Shaping a minibinder for a PaaI family thioesterase

Our target is a PaaI family thioesterase from Bradyrhizobium, or possibly one domain of it. The site is mostly strands, rich in alanine, valine and leucine, with loops around them.

Here is the target: MPRPGFARWLRLPADLTVVTRGLDTRFHKPASVGPIIARARVVERTERDMVVHAELVDAEGIIVADATARLRILAKR

And here is the 80-residue minibinder we start from: MEIRIKVSPEGAILLAMLYKEILGEPEVEIELTPKTGYPNAVYEVIFKEIPDKDTLKRLYEAAKSVDKDLAEFIKKLLKQ

Structure prediction before any mutation:
Amino acid sequence: MPRPGFARWLRLPADLTVVTRGLDTRFHKPASVGPIIARARVVERTERDMVVHAELVDAEGIIVADATARLRILAKR
Amino acid sequence: MEIRIKVSPEGAILLAMLYKEILGEPEVEIELTPKTGYPNAVYEVIFKEIPDKDTLKRLYEAAKSVDKDLAEFIKKLLKQ
């Protein structure tokens, strides 16, 4: 079941793709061995660009890394 | 079938962000393996099934500028 976040998620149509224009990552702490939960939300979207913020969270609920990605939306050929 | 790929932290973030939330393919799990401290942490991404060719192409294009080893692995999957 998809999780509705406080930002609206729109699945990218199959005729579009993205390239990564930039990825700014911050590492908070080393993670414990084990599963990592990843979650992301679209912060901003225009016709050609998307800004997404993502977090990696360890099994104890601690954020071990976060990032802001700047994506360019392209027609898939 | 399940496959596991070792990735950088940047690769893990990219896959989690792009694969799960933007492309709508929820079959990725991420696990940290104990290897070294920062910045050399290694994550293992687990695909529960091999994504289809169109999904792999989209992942490849997004990964090329972030994690070359991940991009090359995806490219090998595309050749199969």

Every structure here is predicted, and every change in binding is computed from those structures rather than measured.

At the start, the binder's first helix lays I13 and M17 against the target's strands. Its second strand makes backbone hydrogen bonds with target G34 and I36, and its second helix reaches target T20 and the loop around target L12. Each mutant is built on the best design so far and compared with it.

We begin with L18Q and E61R, which are predicted to make a looser binder. Binder L18, on the first helix, grazes target V18 and L71, while E61, on the second, grazes target V18 and V19. The mutant cannot be placed reliably. Glutamine may suit that greasy patch poorly, but either mutation could be responsible.

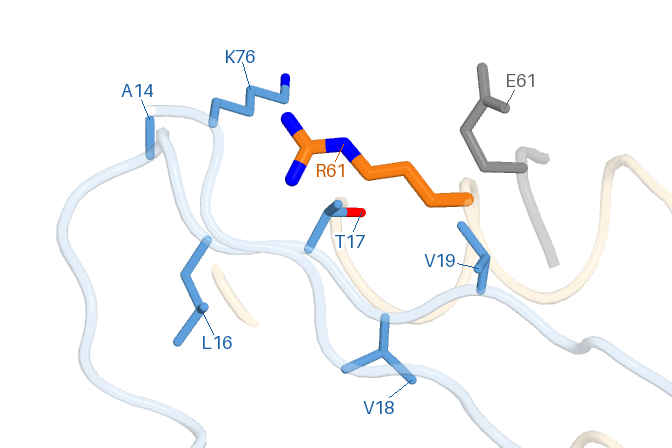
E61R near target T17, V18 and V19, with the old side chain gray, the new one orange and the target's residues blue. Here and below, any dashes link polar atoms that lie close in one sampled model; the text goes by what most predictions agree on, which may be fewer bonds.

As for A12M with R58H, the binder ends up binding worse in the model. A12 lightly touches target L56, and R58, on the second helix, hydrogen bonds to the backbone of target L12, P13 and L16. Histidine is probably too short to do the same, though the mutant's position is uncertain.

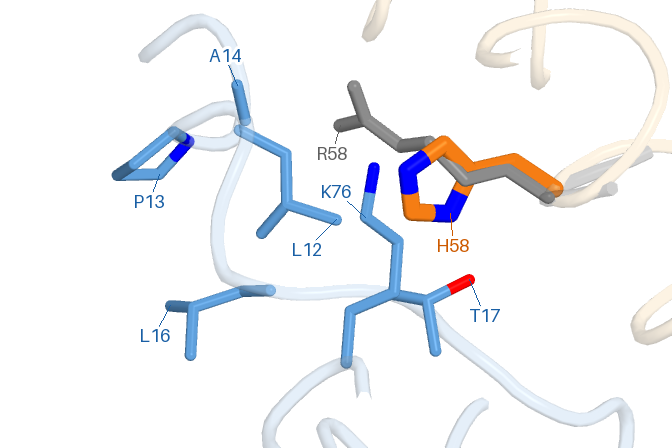
R58H near target L12, P13 and L16, with the mutant laid onto the earlier design's pose.

The computed verdict on E10A, K20H and L23M is reduced binding. All three lie on the first helix, where E10 rests on target L23, K20 skims target A38, and the backbone of binder L23 hydrogen bonds to target R11. With no dependable structure for the mutant, we cannot divide the blame.

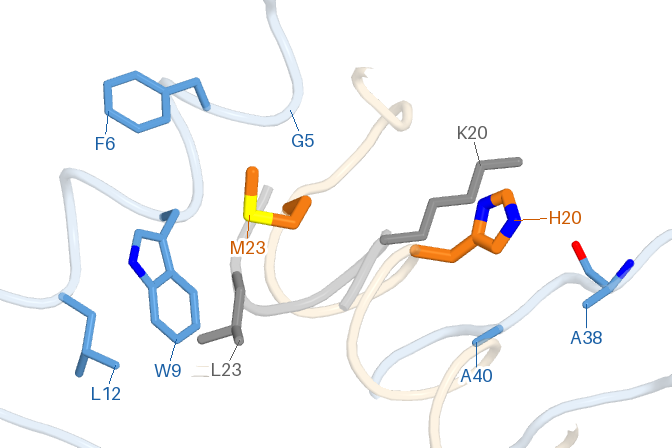
L23M and K20H near target W9, L12, A38 and A40.

Under E10M alone, the interface is expected to become weaker. Methionine might seem a natural replacement for a glutamate lying against target L23, yet the binder no longer settles into a clear position. The contacts do not explain why.

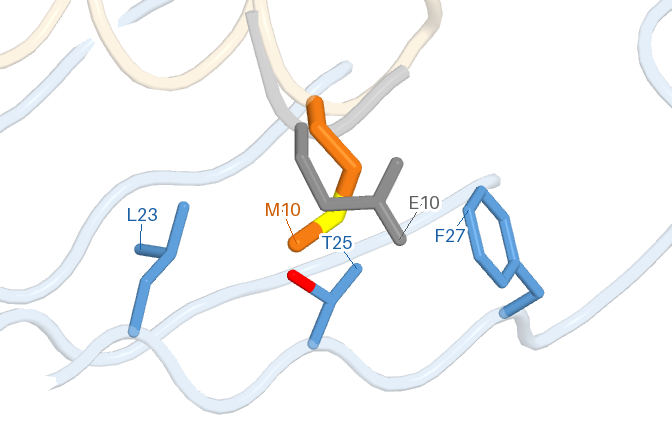
E10M beside target L23, T25 and F27.

Predicted affinity after Y38I and R58F is about unchanged, so we still hold the starting design. Binder loop residue 38 loses target F27. F58 trades arginine's hydrogen bonds for packing on target L12 and V18, and binder D54 loses its salt bridge to target K76. New hydrophobic contact may offset these losses.

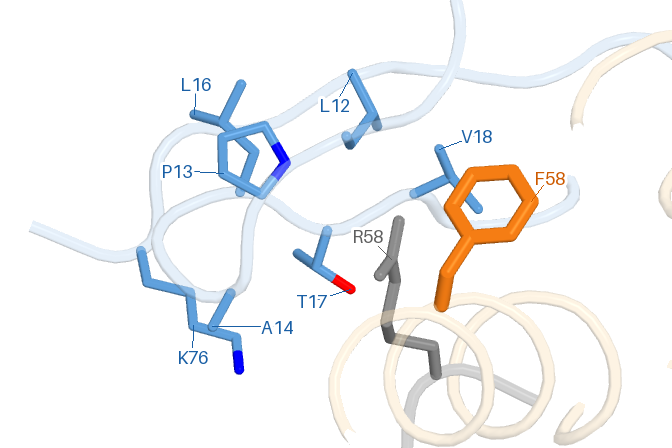
R58F among target L12, P13, L16, V18 and K76.

According to the prediction, E21A makes the binder better at holding the target. This first-helix glutamate lies against target A40; with alanine, the binder shifts and the residue meets target M50. A small nonpolar group plausibly suits that hydrophobic surface better than a charge does. We carry E21A forward.

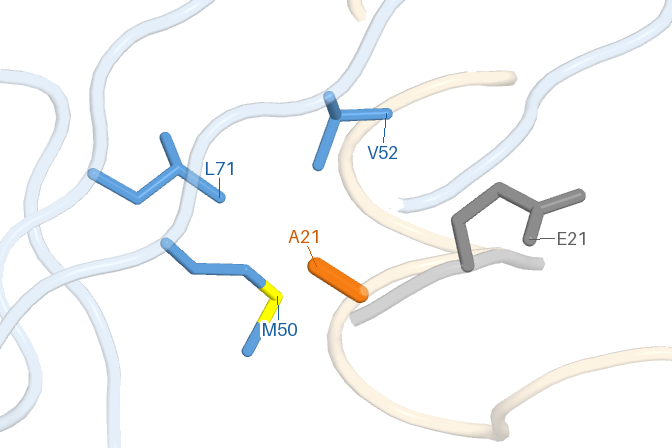
E21A near target M50, V52 and L71, with the old binder laid onto the new pose.

L32I likely leaves the modelled binder neither tighter nor looser, and we keep leucine. Both versions of this second-strand residue make a backbone hydrogen bond with target I36 and touch target I36 and A38. Isoleucine gives up target L56, apparently at little net cost.

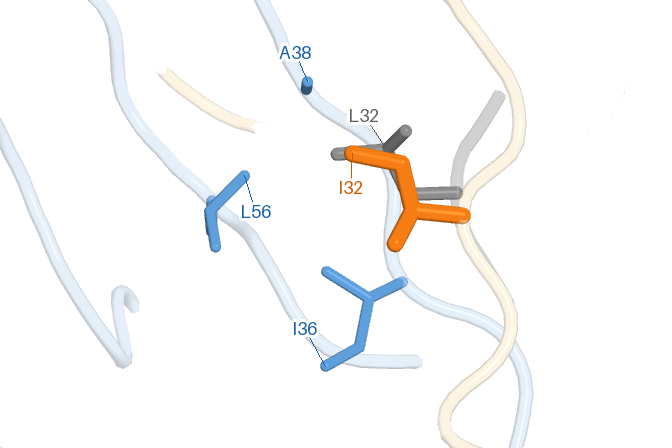
L32I beside target I36, A38 and L56.

With A62F, the binder is predicted to end up binding far worse. This second-helix alanine sits against target V18 while its backbone hydrogen bonds to target T20. No trustworthy arrangement emerges for the mutant, and I suspect that so close an approach leaves no room for a ring.

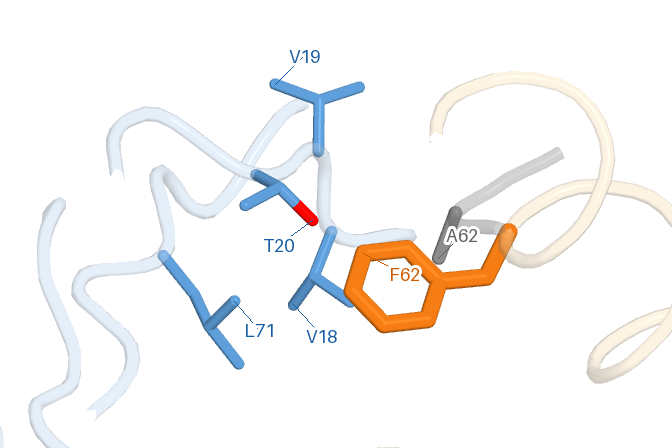
A62F near target V18, V19, T20 and L71.

The verdict on I13L is improved predicted binding. On the first helix, isoleucine contacts target A54, L56, D66 and A67. Leucine keeps these and adds target E55. The size is the same, so moving the branch away from the backbone probably improves the fit, and leucine also favors helices. I13L stays.

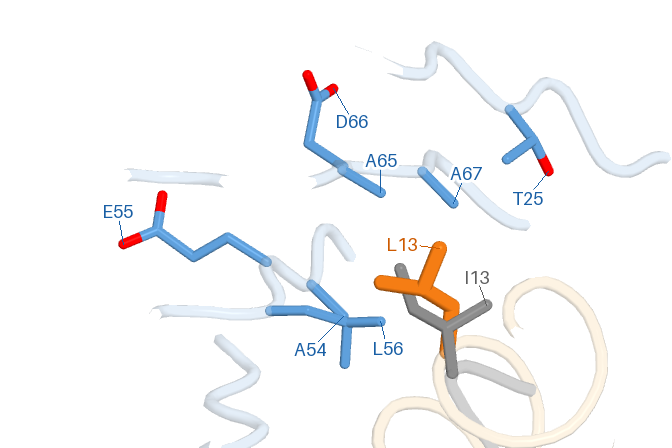
I13L against target A54, E55, L56, D66 and A67.

Under L14P, K20Q and P26T, the computed interface becomes far weaker. Q20 keeps lysine's contacts with target A40, R41 and V52, and loop residue T26 just reaches target A40. Binder position 14 makes little contact either way, but proline lacks the amide hydrogen a helix needs. It may distort the first helix, which loses its packing on target F27 and L71.

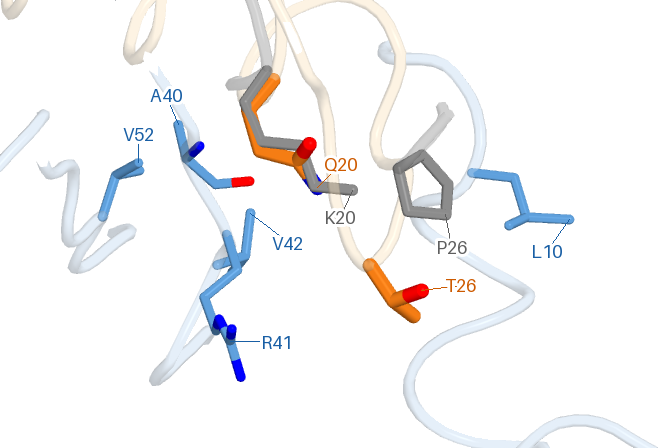
K20Q and P26T near target A40, R41, V42 and V52.

Expected affinity after A16D, I22M and L23H is greatly reduced. Binder A16 sits close to target A38, A40 and A54; I22 contacts target V18 and shares a backbone hydrogen bond with target L12; binder L23 brushes target L10 and R11. Burying aspartate among alanines could be costly, but the mutant's placement is too uncertain to tell.

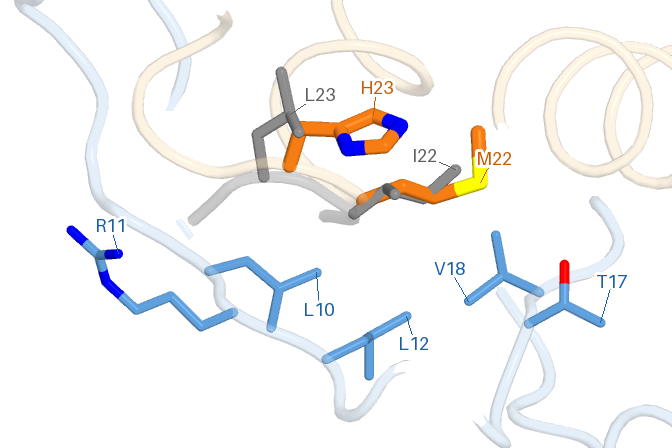
I22M and L23H near target L10, R11, L12 and V18.

According to the prediction, K20M with E29V makes the binder no better or worse at holding the target. M20 keeps lysine's partners and adds target W9 and V42, while second-strand residue 29, previously without a steady partner, now grazes target I36. Extra contacts need not bring a gain, and we adopt neither mutation.

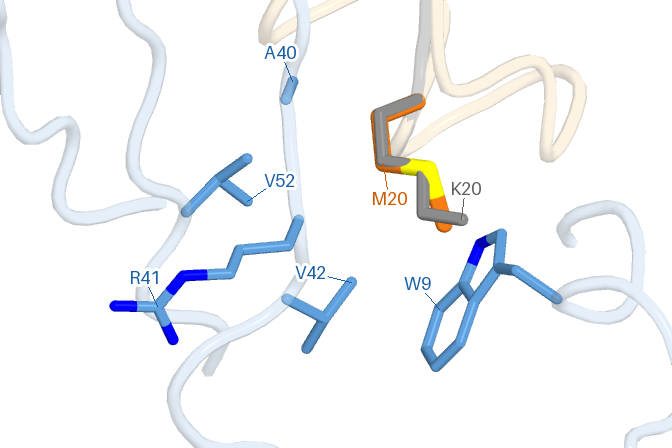
K20M among target W9, A40, R41, V42 and V52.

L13Y is predicted to make a far looser binder. Tyrosine keeps target L56 and A67, but leaves target A54, E55 and D66 for T25 and A65. Since both isoleucine and leucine do better here, the ring and its hydroxyl seem too large or too polar for this spot.

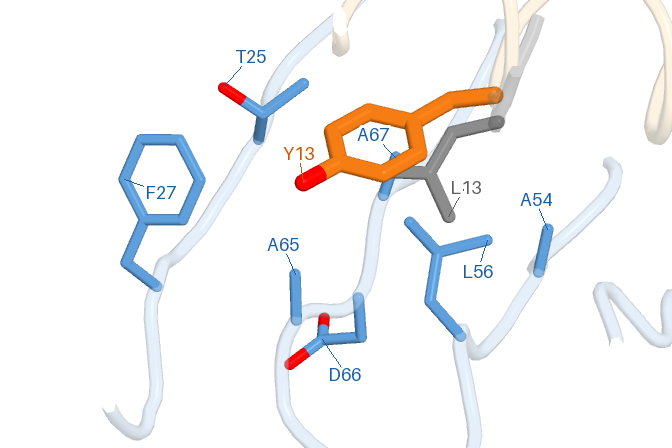
L13Y among target T25, A54, L56, A65 and A67.

As for M17A, E25K and K35A, the binder ends up binding better in the model, and we keep all three. M17 spreads across target V52 to A54 and A67 to A69, whereas alanine retains only target V52. Binder positions 25 and 35 have no lasting contact before or after. Meanwhile, binder L14 gains target L23, and A62 gains a backbone-to-backbone hydrogen bond with target T20. Less bulk may let the helices settle, though no mutation is tested alone.

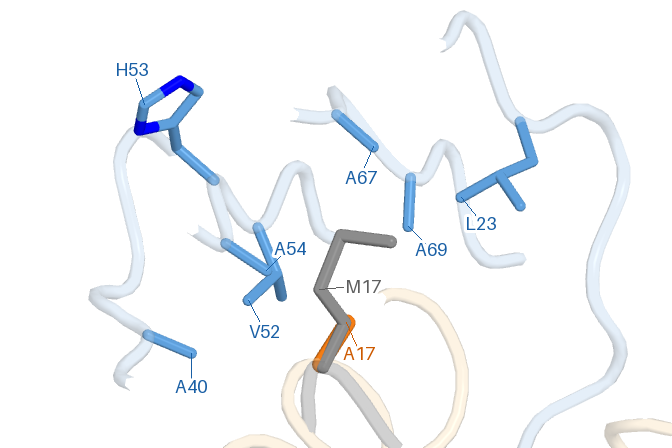
M17A facing target V52, H53, A54, A67 and A69.

The computed verdict on T33I with P34Y is improved binding. On the second strand, position 33 remains at the fringe of the interface, and tyrosine touches target V33 less than proline does. The new contacts lie nearby: binder E31 meets target G34, L32 meets target V33, and Y38 meets target K29. The pair may help by reseating the strand, and both go forward.

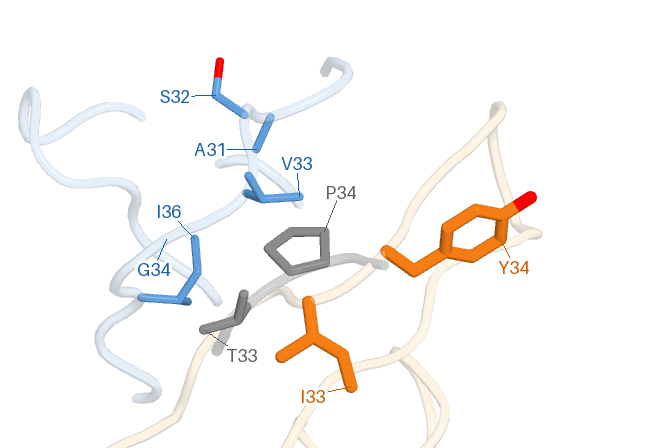
P34Y and T33I near target S32, V33 and G34.

Under G37N, the predicted interface becomes neither stronger nor weaker. Neither residue makes steady contact with the target from this end of the second strand, which fits the result. Glycine stays.

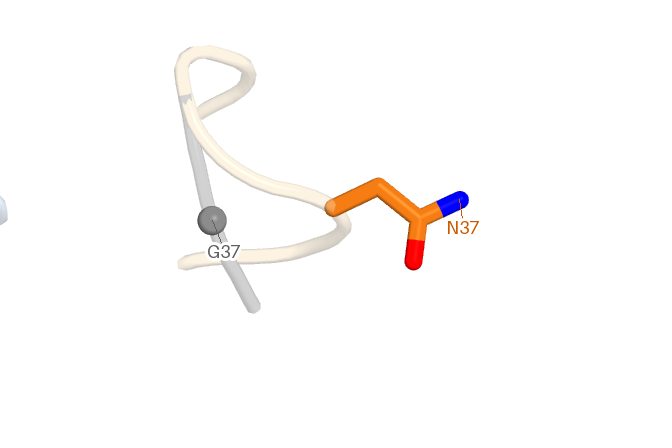
G37N, with no target residue close enough to be drawn.

Modelled affinity after A12M, A16K and A62I is sharply reduced. M12 now presses on target L56, and K16 extends beyond target A38 to R39 and A40. I62 keeps target V18 but loses alanine's hydrogen bonds with target T20. Together with A62F, this suggests that bulk at 62 pushes the backbone away, although the other mutations may contribute.

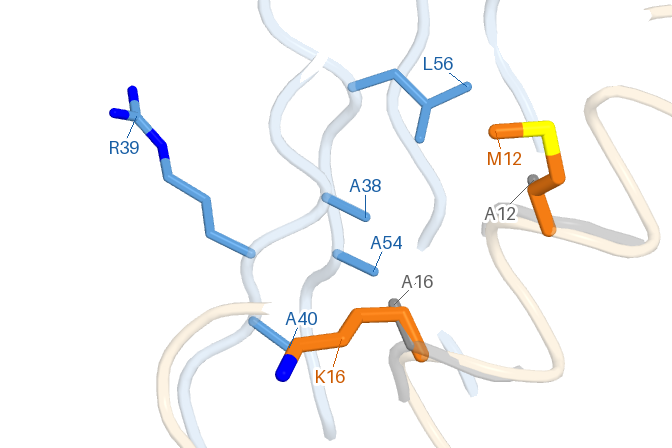
A16K and A12M near target A38, R39, A40 and L56.

According to the prediction, L14S with E61F makes the binder far worse at holding the target. Serine gives up most of leucine's contact with target L23. F61 lies against target T17 and V19, but its neighbor A62 loses the backbone-to-backbone bond with target T20. Either loss could outweigh the new packing.

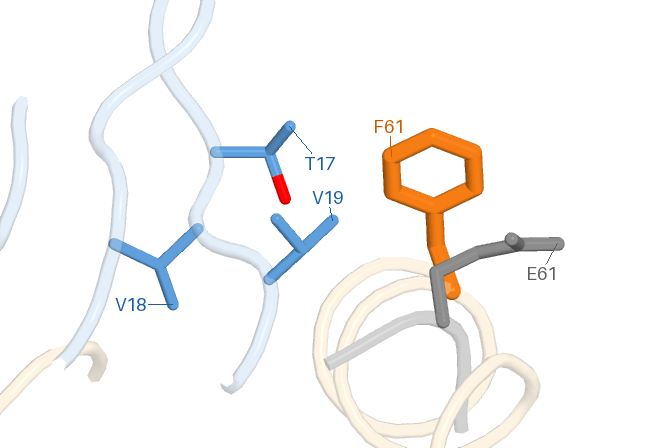
E61F beside target T17, V18 and V19.

Y38I with S65N is expected to make a looser binder. Y38 now lies against target F27, K29 and P30 and hydrogen bonds to the K29 backbone; isoleucine merely brushes P30. N65 loses serine's hydrogen bond to the backbone of target T20. Y38I appears earlier in a neutral pair, so the cost may come from S65N, or from tyrosine now having more to lose.

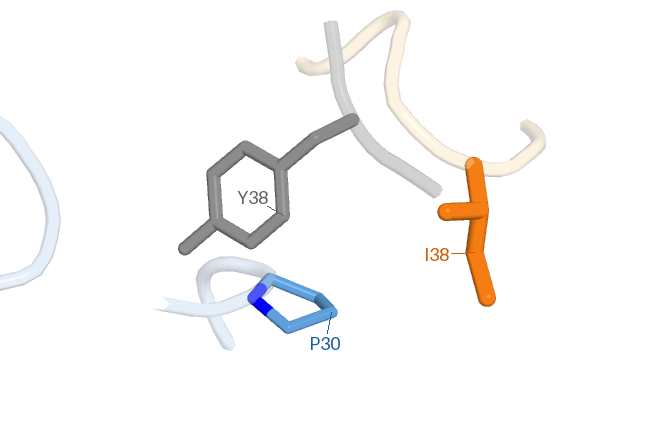
Y38I near target P30, with the old binder laid onto the new pose.

The best design overall carries I13L, M17A, E21A, E25K, T33I, P34Y and K35A. It is predicted to bind far better than the start, and its interface is modelled with confidence.

Here is its sequence: MEIRIKVSPEGALLLAALYKAILGKPEVEIELIYATGYPNAVYEVIFKEIPDKDTLKRLYEAAKSVDKDLAEFIKKLLKQ

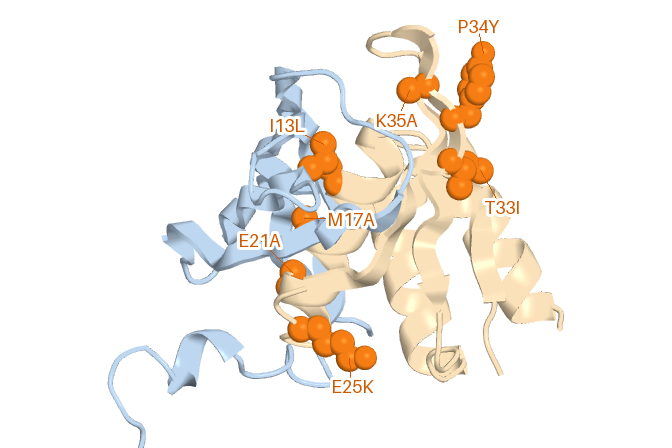
The whole final complex, with the target pale blue, the binder pale orange and the side chains that differ from the start as orange spheres.

So what does this target want? The predictions favor a first helix with a close-fitting nonpolar face: leucine at 13 against target A54, L56 and A67, and alanine at 21 against target M50. Single mutations support those two choices. Evidence from grouped mutations also favors leucine at 14 on target L23, and alanines at 16 and 17 on target A38 and V52.

Around that helix, the favored design pairs its second strand and preceding loop with the target's backbone from G34 to A40, and rests Y38 on target F27, K29 and P30. On the other side, R58 bonds to the backbone around target L12, though phenylalanine is tolerated in one pair, while the small residues A62 and S65 hydrogen bond to target T20.

The predictions argue against tyrosine at binder position 13, methionine at 10 and bulk at 62, and, less directly, against proline or serine at 14 and charge at 16. They favor side chains compact enough to let the backbones meet.